A lysine held by both a hydrogen bond and a salt bridge marked the largely helical site where a nanobody (VHH) was modelled against a DUF7709 domain-containing protein. All structures and outcomes here came from computational prediction, and none was checked by experiment.

Target: MTKVAGLDQLSVINQKVVGEGEVLPQVVLKDGSQVQTGTVATMLHNIELYNVGQRGQIEEELKIAIPTLVKVGLFDLFQVDEWINGTNAGRTFVGLHAKAYLQQKEQENN

Starting nanobody, numbered sequentially along its chain: QVQLVESGGGLVQPGGSLRLSCAASRSLSGISVVGWYRQAPGKERESVASHFSQIGDYYADSVKGRFTISRDNAKNTVYLQMNSLKPEDTAVYYCTTESLPDMSSSWGQGTQVTVSS

Structure prediction before any mutation:
């Protein structure tokens, strides 16, 4: 079982999108990776905040989510270039960091 | 760890220009993202310009067309050219580098830019 980077931070961050008393479990995927649930929902929420002008902590929260979003296959379905070439600022911010993350991981494997 | 030292800040009149420099203590050639953030009094720090290696340069809407990020790998230096400066650009500007697979970053000490008549 391998914790995906950002797991502990996401367990706190993702509480912002659920009601008081709700528990967002951490789950182990079929490949043995441990991920924090609620990460896509939190990304969508933070993109909305980014698009109305919030910065700072919102930027950090979006970046922290990238390893988990990659692991769960979000960018296999919605390729990063589709995020970067659009007109949505927050989506572009996520797409750029996801693309850089993927490129860096390829370099480490070589 | 890479150490970053910014320079080039100062007092400038509206409409003026400044060029910020950021000297890195070691090679930037393996760094995924280099960029500039700024923090105005009472506000959160925000991204201003970012250079994503082999992807491109990206800018906050408030500075597009006025600011240009560049880097000189031979000198291990990142630059921010700031043209048509406005009072709203007054802030401390920080140089950053990011290593994305391990989610780590390095920050300089900041350089003050003040745009005032």
């Amino acid at each position: 079982m391998t914790k995906v980077a950002g797991l502990d931070q996401l367990s706190v961050i993702n509480q912002k999108v659920v009601g008081e008393g709700e528990v967002l479990p951490q789950v182990v995927l079929k490949d043995g990776s441990q991920v924090q649930t609620g990460t896509v929902a939190t990304m969508l929420h933070n993109i909305e905040l980014y698009n109305v002008g919030q910065r700072g902590q919102i930027e950090e929260e979006l970046k922290i989510a990238i390893p988990t979003l990659v692991k769960v296959g979000l960018f296999d379905l919605f390729q990063v270039d589709e995020w970067i070439n659009g007109t949505n600022a927050g989506r572009t911010f996520v797409g750029l960091h996801a693309k850089a993350y993927l490129q860096q991981k390829e370099q480490e494997n070589n | 760890q890479v150490q970053l030292v910014e320079s080039g800040g100062g007092l400038v009149q509206p409409g003026g220009s400044l060029r910020l420099s950021c000297a890195a203590s070691r090679s930037l050639s393996g760094i995924s993202v280099v960029g500039w953030y700024r923090q105005a009094p009472g506000k959160e720090r925000e991204s201003v310009a970012s250079h994503f290696s082999q992807i491109g340069d990206y800018y906050a809407d408030s500075v597009k067309g006025r600011f240009t990020i560049s880097r000189d790998n031979a000198k291990n230096t990142v630059y921010l050219q700031m043209n048509s400066l406005k009072p709203e650009d007054t802030a401390v500007y920080y140089c950053t580098t990011e290593s994305l697979p391990d989610m780590s970053s390095s920050w300089g000490q900041g350089t003050q830019v003040t745009v005032s008549s």

That lysine, target Lys63, paired with the nanobody's framework Tyr37 and CDR3 Glu98. Framework residues 44 to 47 lay against target residues 55 to 59, while the CDRs met the helix spanning Leu96 to Glu108. All substitutions were in the nanobody, each variant being made from and compared with the best design so far.

I55W was predicted to impair binding greatly. In CDR2, Ile55 had rested on target Lys99, Ala100 and Gln103. With tryptophan no reliable complex emerged, suggesting that the indole was too bulky for this spot.

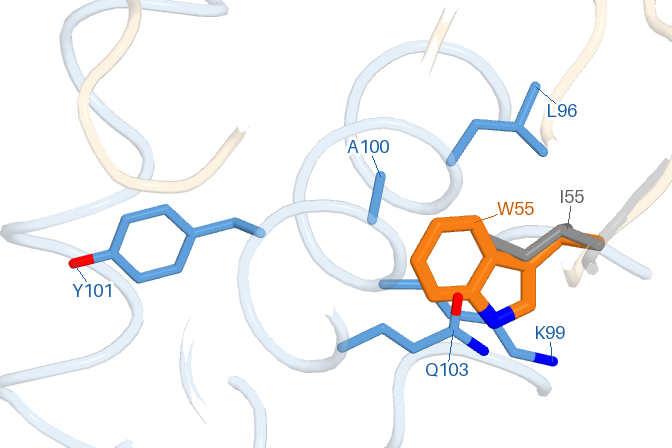
I55W overlaid on the earlier pose near target Lys99, Ala100 and Gln103, with old side chains gray, new ones orange and target residues blue. Throughout, dashed lines are the polar contacts of just the one model drawn; the discussion ignores those that don't recur across predictions.

G30L/V33A/Y58F/L100Q left predicted binding essentially unchanged. In CDR1, Leu30 made a backbone hydrogen bond to target Gln104 while Ser32 lost its own, and Ala33 had no steady contact. CDR2 Phe58 still covered target Leu96, and CDR3 Gln100 kept target Tyr101 while exchanging Ala100 for Gln104. Gains and losses may have cancelled.

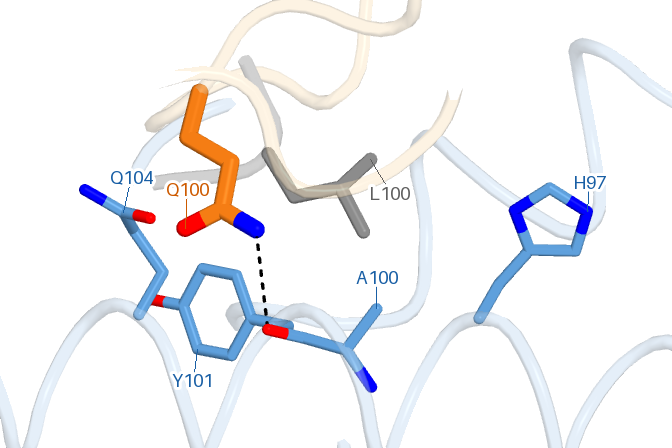
L100Q beside target Ala100, Tyr101 and Gln104.

S32R/S53T/I55P/Y58D was a poorer predicted binder. Pro55 lay on target Ile84 and Leu96, abandoning the patch that isoleucine had covered, and Asp58 put a charge against hydrophobic Leu96. Arg32 replaced a hydrogen bond with packing on target Gln103 and Gln104, and Thr53 made no lasting contact. Either of the first two changes could explain the decline.

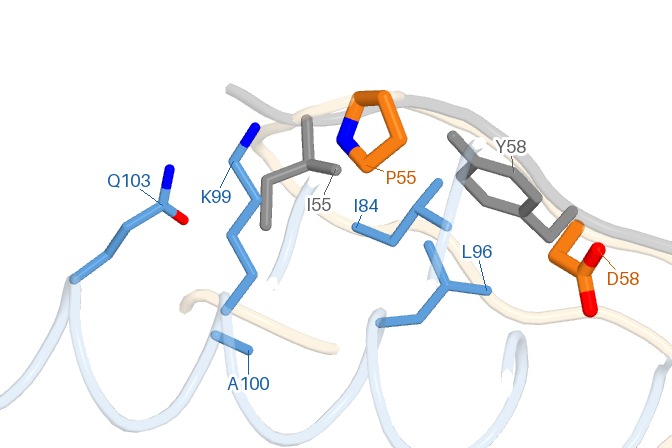
I55P and Y58D with target Ile84, Leu96, Lys99 and Ala100.

With G30E/S32N/F52N/I55D, predicted binding was sharply reduced, and no dependable pose was found. CDR2 Phe52 had packed against target Leu96 and His97. Making both it and Ile55 polar probably stripped the loop of its hydrophobic grip, although the CDR1 changes could have contributed.

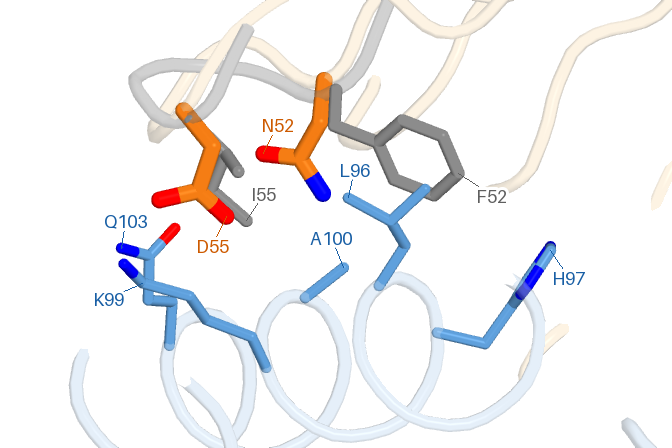
I55D and F52N superimposed on the earlier pose at target Leu96, His97, Lys99 and Ala100.

Q54T/I55Y/Y58R/P101K was a much poorer predicted binder, with no trustworthy placement on the target. Tyr55 again put a large ring where isoleucine had fitted, and Arg58 brought a charge to the position facing target Leu96. Their effects could not be separated from those of Thr54 and Lys101.

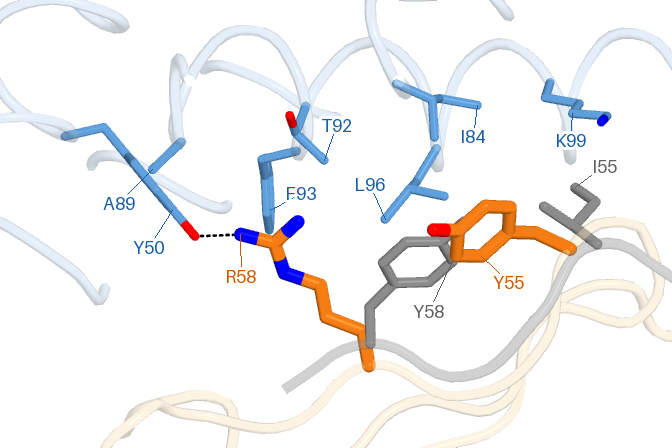
I55Y and Y58R near target Phe93, Leu96 and Lys99.

F52D alone was predicted to weaken binding severely, leaving the docking uncertain. A short carboxylate presumably could not replace the ring's cover over target Leu96 and His97, and would be costly to bury there.

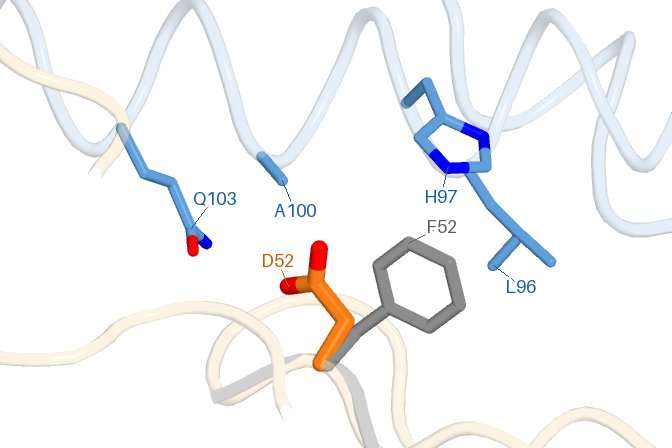
F52D placed on the earlier pose beside target Leu96 and His97.

S32A/F52Y/L100F/P101V made little difference to predicted binding. Tyr52 preserved the aromatic packing and added a hydrogen bond to target His97. Ala32 gave up its hydrogen bond to target Gln104, but the backbones of CDR3 Phe100 and Val101 each bonded to that glutamine. Nanobody Ser47 lost its bond to target Glu59, perhaps offsetting the gains.

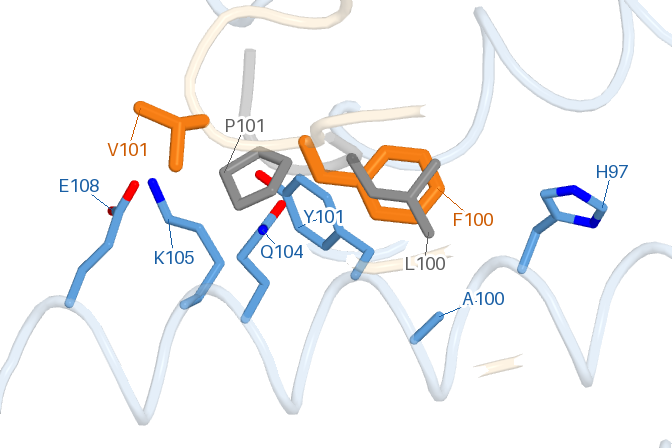
L100F and P101V among target Ala100, Tyr101 and Gln104.

G30N/V33P/I55H/L100F was predicted to impair binding greatly and gave no convincing complex. Since Phe100 had just been tolerated, suspicion fell more on another ring replacing Ile55, or on Pro33 distorting CDR1.

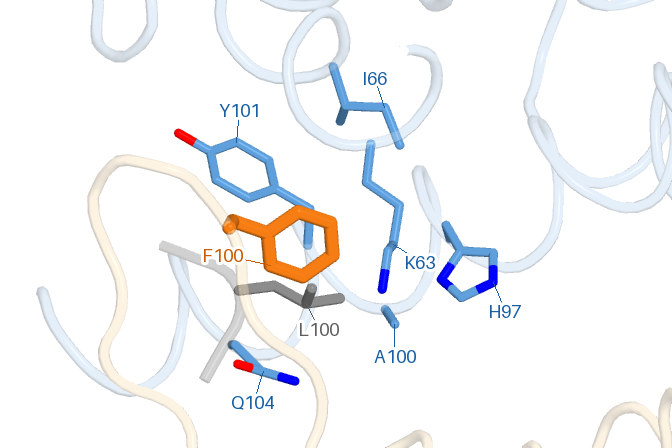
L100F with target His97, Ala100, Tyr101 and Gln104.

After P101R, predicted binding was about the same. Proline had leaned on target Lys105 and Glu108, whereas arginine formed a salt bridge with Glu108. Such pairs often yield little when water competes for both charges.

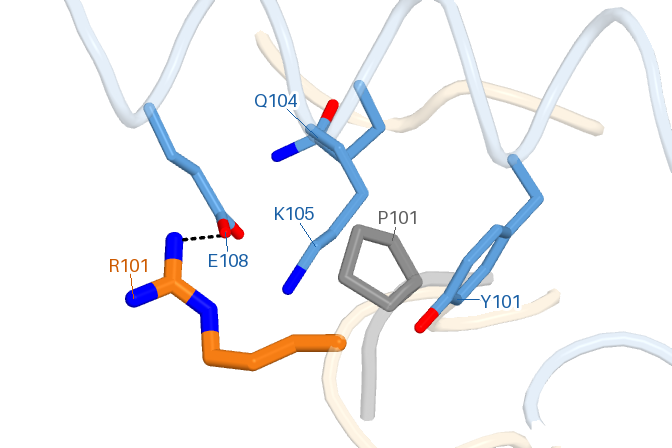
P101R next to target Lys105 and Glu108.

P101A likewise had no clear effect on predicted binding. Alanine only grazed target Gln104 and Glu108, implying that the proline's packing had contributed little.

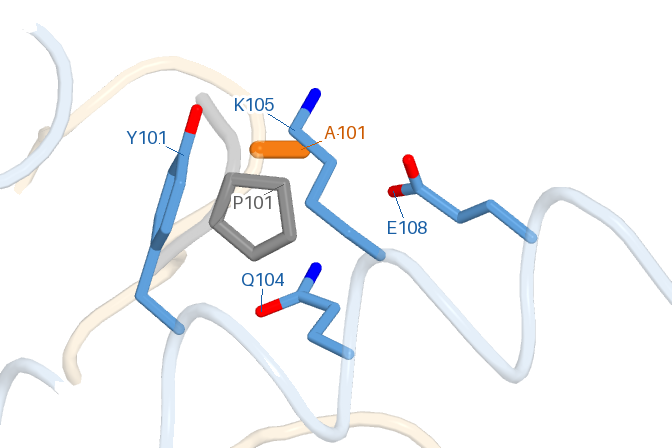
P101A near target Gln104, Lys105 and Glu108.

S32N/Y58M/P101N/M103W was a comparable predicted binder. Asn32 lost the hydrogen bond to target Gln104, while Asn101 supplied one. Met58 kept target Leu96 and reached Phe93. In CDR3, Met103 had touched target Lys63 and Pro67, and tryptophan lay on Lys63 and Ile64, apparently an even trade.

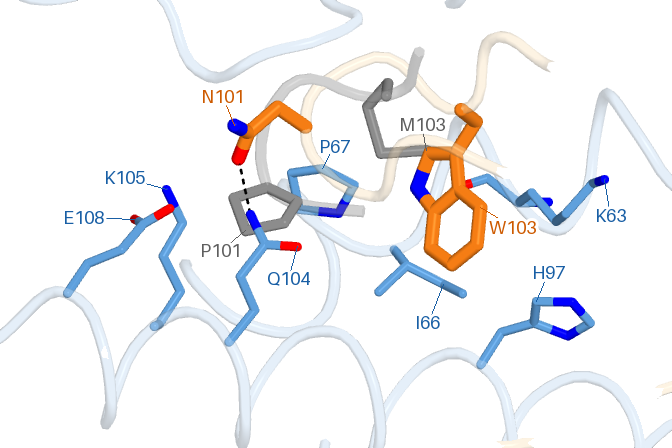
M103W and P101N with target Lys63, Pro67 and Gln104.

Predicted binding fell steeply with S32G/V33S/Y58R/L100D, for which no pose was reliable. Asp100 put a charge where leucine had covered target Ala100 and Tyr101, Arg58 did the same near target Leu96, and CDR1 lost side-chain bulk. Any of these might have been responsible.

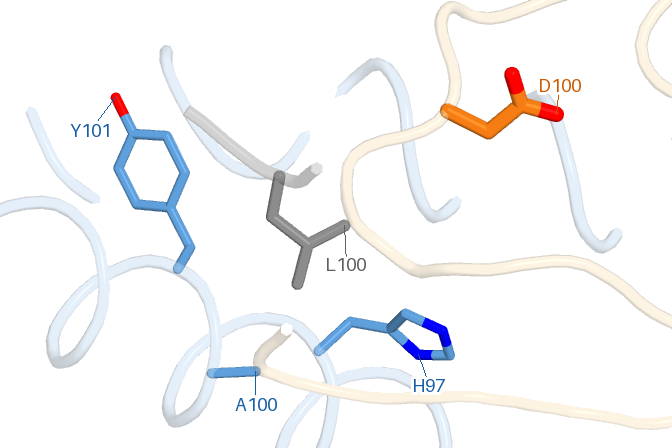
L100D overlaid on the earlier pose at target Ala100 and Tyr101.

V33T was predicted to impair binding. Valine had only brushed target Ala100. Threonine packed on target His97, while nanobody Ser32, Ser47 and Leu100 each lost an interaction. Those losses had also appeared in neutral variants, so the contacts did not fully explain the result.

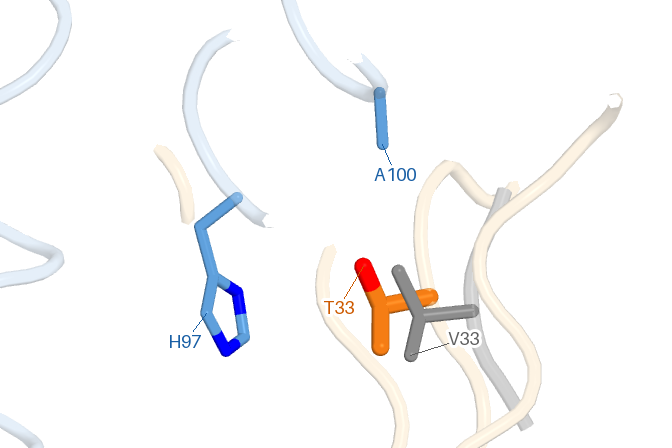
V33T beside target His97 and Ala100.

G30R was predicted to improve binding and became the best design so far. Glycine had scarcely reached target Gln104, and arginine had no stable contact at all. Nanobody Glu98 gained packing on target Lys63, but it had done so in variants that were no better, leaving the benefit unexplained.

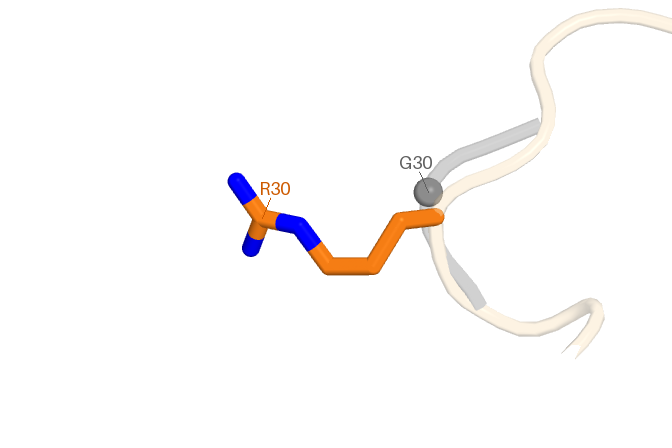
G30R, with no target residue near enough to be drawn.

V33I/S53R/L100I/P101A was a much better predicted binder and was carried forward with Arg30. Ile33 packed on target Ala100, which valine had barely reached. CDR2 Arg53, far longer than serine, hydrogen-bonded to target Gln107, as did neighbouring Gln54. Ile100 kept target Tyr101 but moved from Ala100 and Gln104 to Lys63, Ile66 and Pro67, while the nanobody's Ala101 settled on target Tyr101, Gln104 and Lys105. Fuller nonpolar packing and the new hydrogen bonds plausibly both helped. P101A alone had been neutral earlier, and the other substitutions were not isolated.

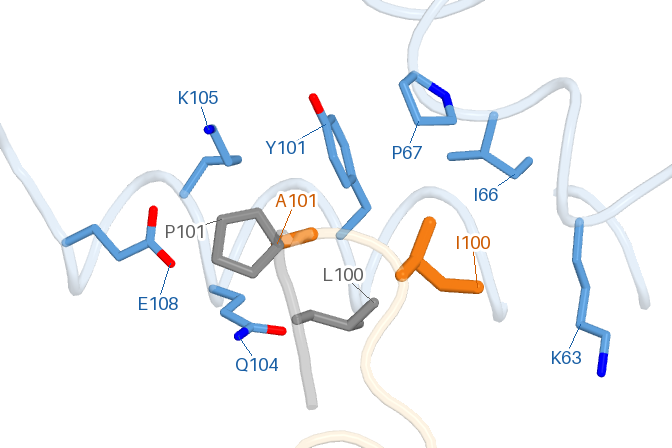
L100I and P101A near target Ile66, Pro67, Tyr101 and Gln104, with the old binder laid onto the new pose.

F52G/I55D/Y58L/I100D was predicted to reduce binding drastically, and no credible complex remained. It removed the ring over target Leu96 and His97, shrank Tyr58, and replaced two well-packed isoleucines with aspartates. So much lost nonpolar contact was the likely cause.

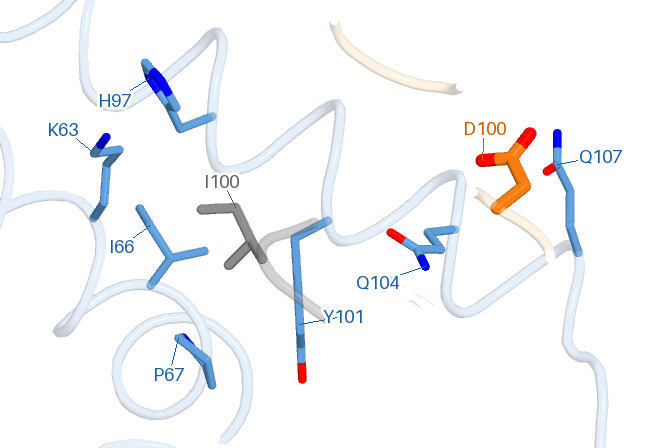
I100D superimposed on the earlier pose near target Ile66, Pro67 and Tyr101.

With D57T/Y58N/I100P/M103L, predicted binding was improved, making this the best design so far. Pro100 packed on target Ala100, Tyr101 and Gln104, and may have stiffened CDR3. Leu103 kept methionine's contacts with target Ala5 and Ile64 and added Pro67. Backbone hydrogen bonds appeared from nanobody Arg53 to target Gln103 and from nanobody Ala101 to target Gln104, and nanobody Glu98 no longer sat close to the like-charged target Glu60. Asn58 retained target Leu96 but lost Tyr50 and Phe93, while CDR2 position 57 had no steady contact before or after. No single substitution could be credited.

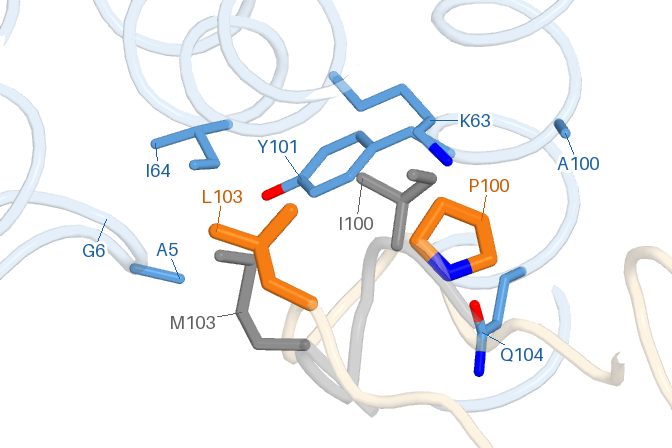
I100P and M103L with target Ala5, Ile64, Ala100, Tyr101 and Gln104.

F52L was a far poorer predicted binder. Leucine still touched target Leu96 but lost His97, and framework Glu44 and Ser47 lost their contacts with target Gly56, Gln57 and Glu59. Hydrophobicity alone seemed insufficient: a flat ring spanning Leu96 and His97 may have helped seat the whole nanobody.

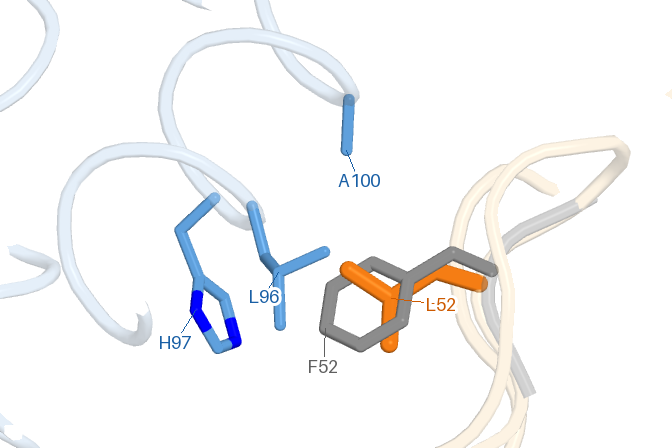
F52L beside target Leu96, His97 and Ala100.

The best design overall carried G30R/V33I/S53R/D57T/Y58N/L100P/P101A/M103L. It had a confidently modelled interface and was a far better predicted binder than the starting nanobody.

Final nanobody: QVQLVESGGGLVQPGGSLRLSCAASRSLSRISIVGWYRQAPGKERESVASHFRQIGTNYADSVKGRFTISRDNAKNTVYLQMNSLKPEDTAVYYCTTESPADLSSSWGQGTQVTVSS

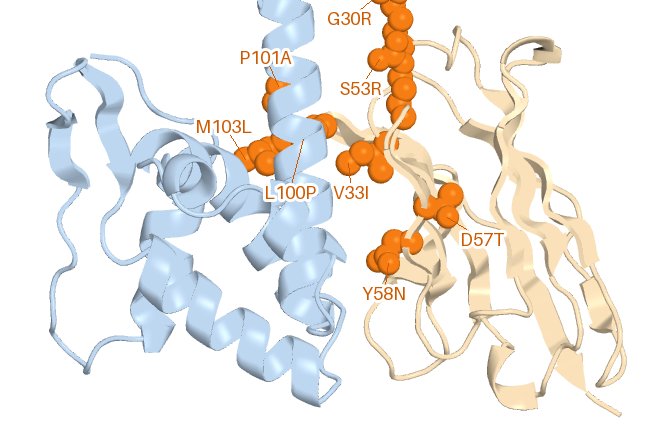
The final complex, with the target pale blue, the nanobody pale orange and side chains that differ from the start as orange spheres.

The predictions favored an aromatic ring at nanobody position 52, over target Leu96 and His97, and isoleucine at position 55, against target Lys99, Ala100 and Gln103. Tyrosine was tolerated at 52 in one combination, whereas every variant replacing Ile55 fared worse. The best design also retained Tyr37 and Glu98 on target Lys63 and the framework hydrogen bonds from Glu44 and Ser47, though these positions were never varied.

Around that core, the favored combinations placed compact nonpolar side chains at nanobody positions 33, 100 and 103, covering target Ala100, Tyr101, Ile64 and Pro67. They also offered hydrogen bonds to the target's Gln103, Gln104 and Gln107, with arginine at position 53. Arg30 was favored for unclear reasons, and position 101 was permissive. The predictions argued against aspartate or leucine at 52, tryptophan at 55 and threonine at 33, and, on the weaker evidence of combined substitutions, against other rings at 55 and charged side chains at 55, 58 or 100.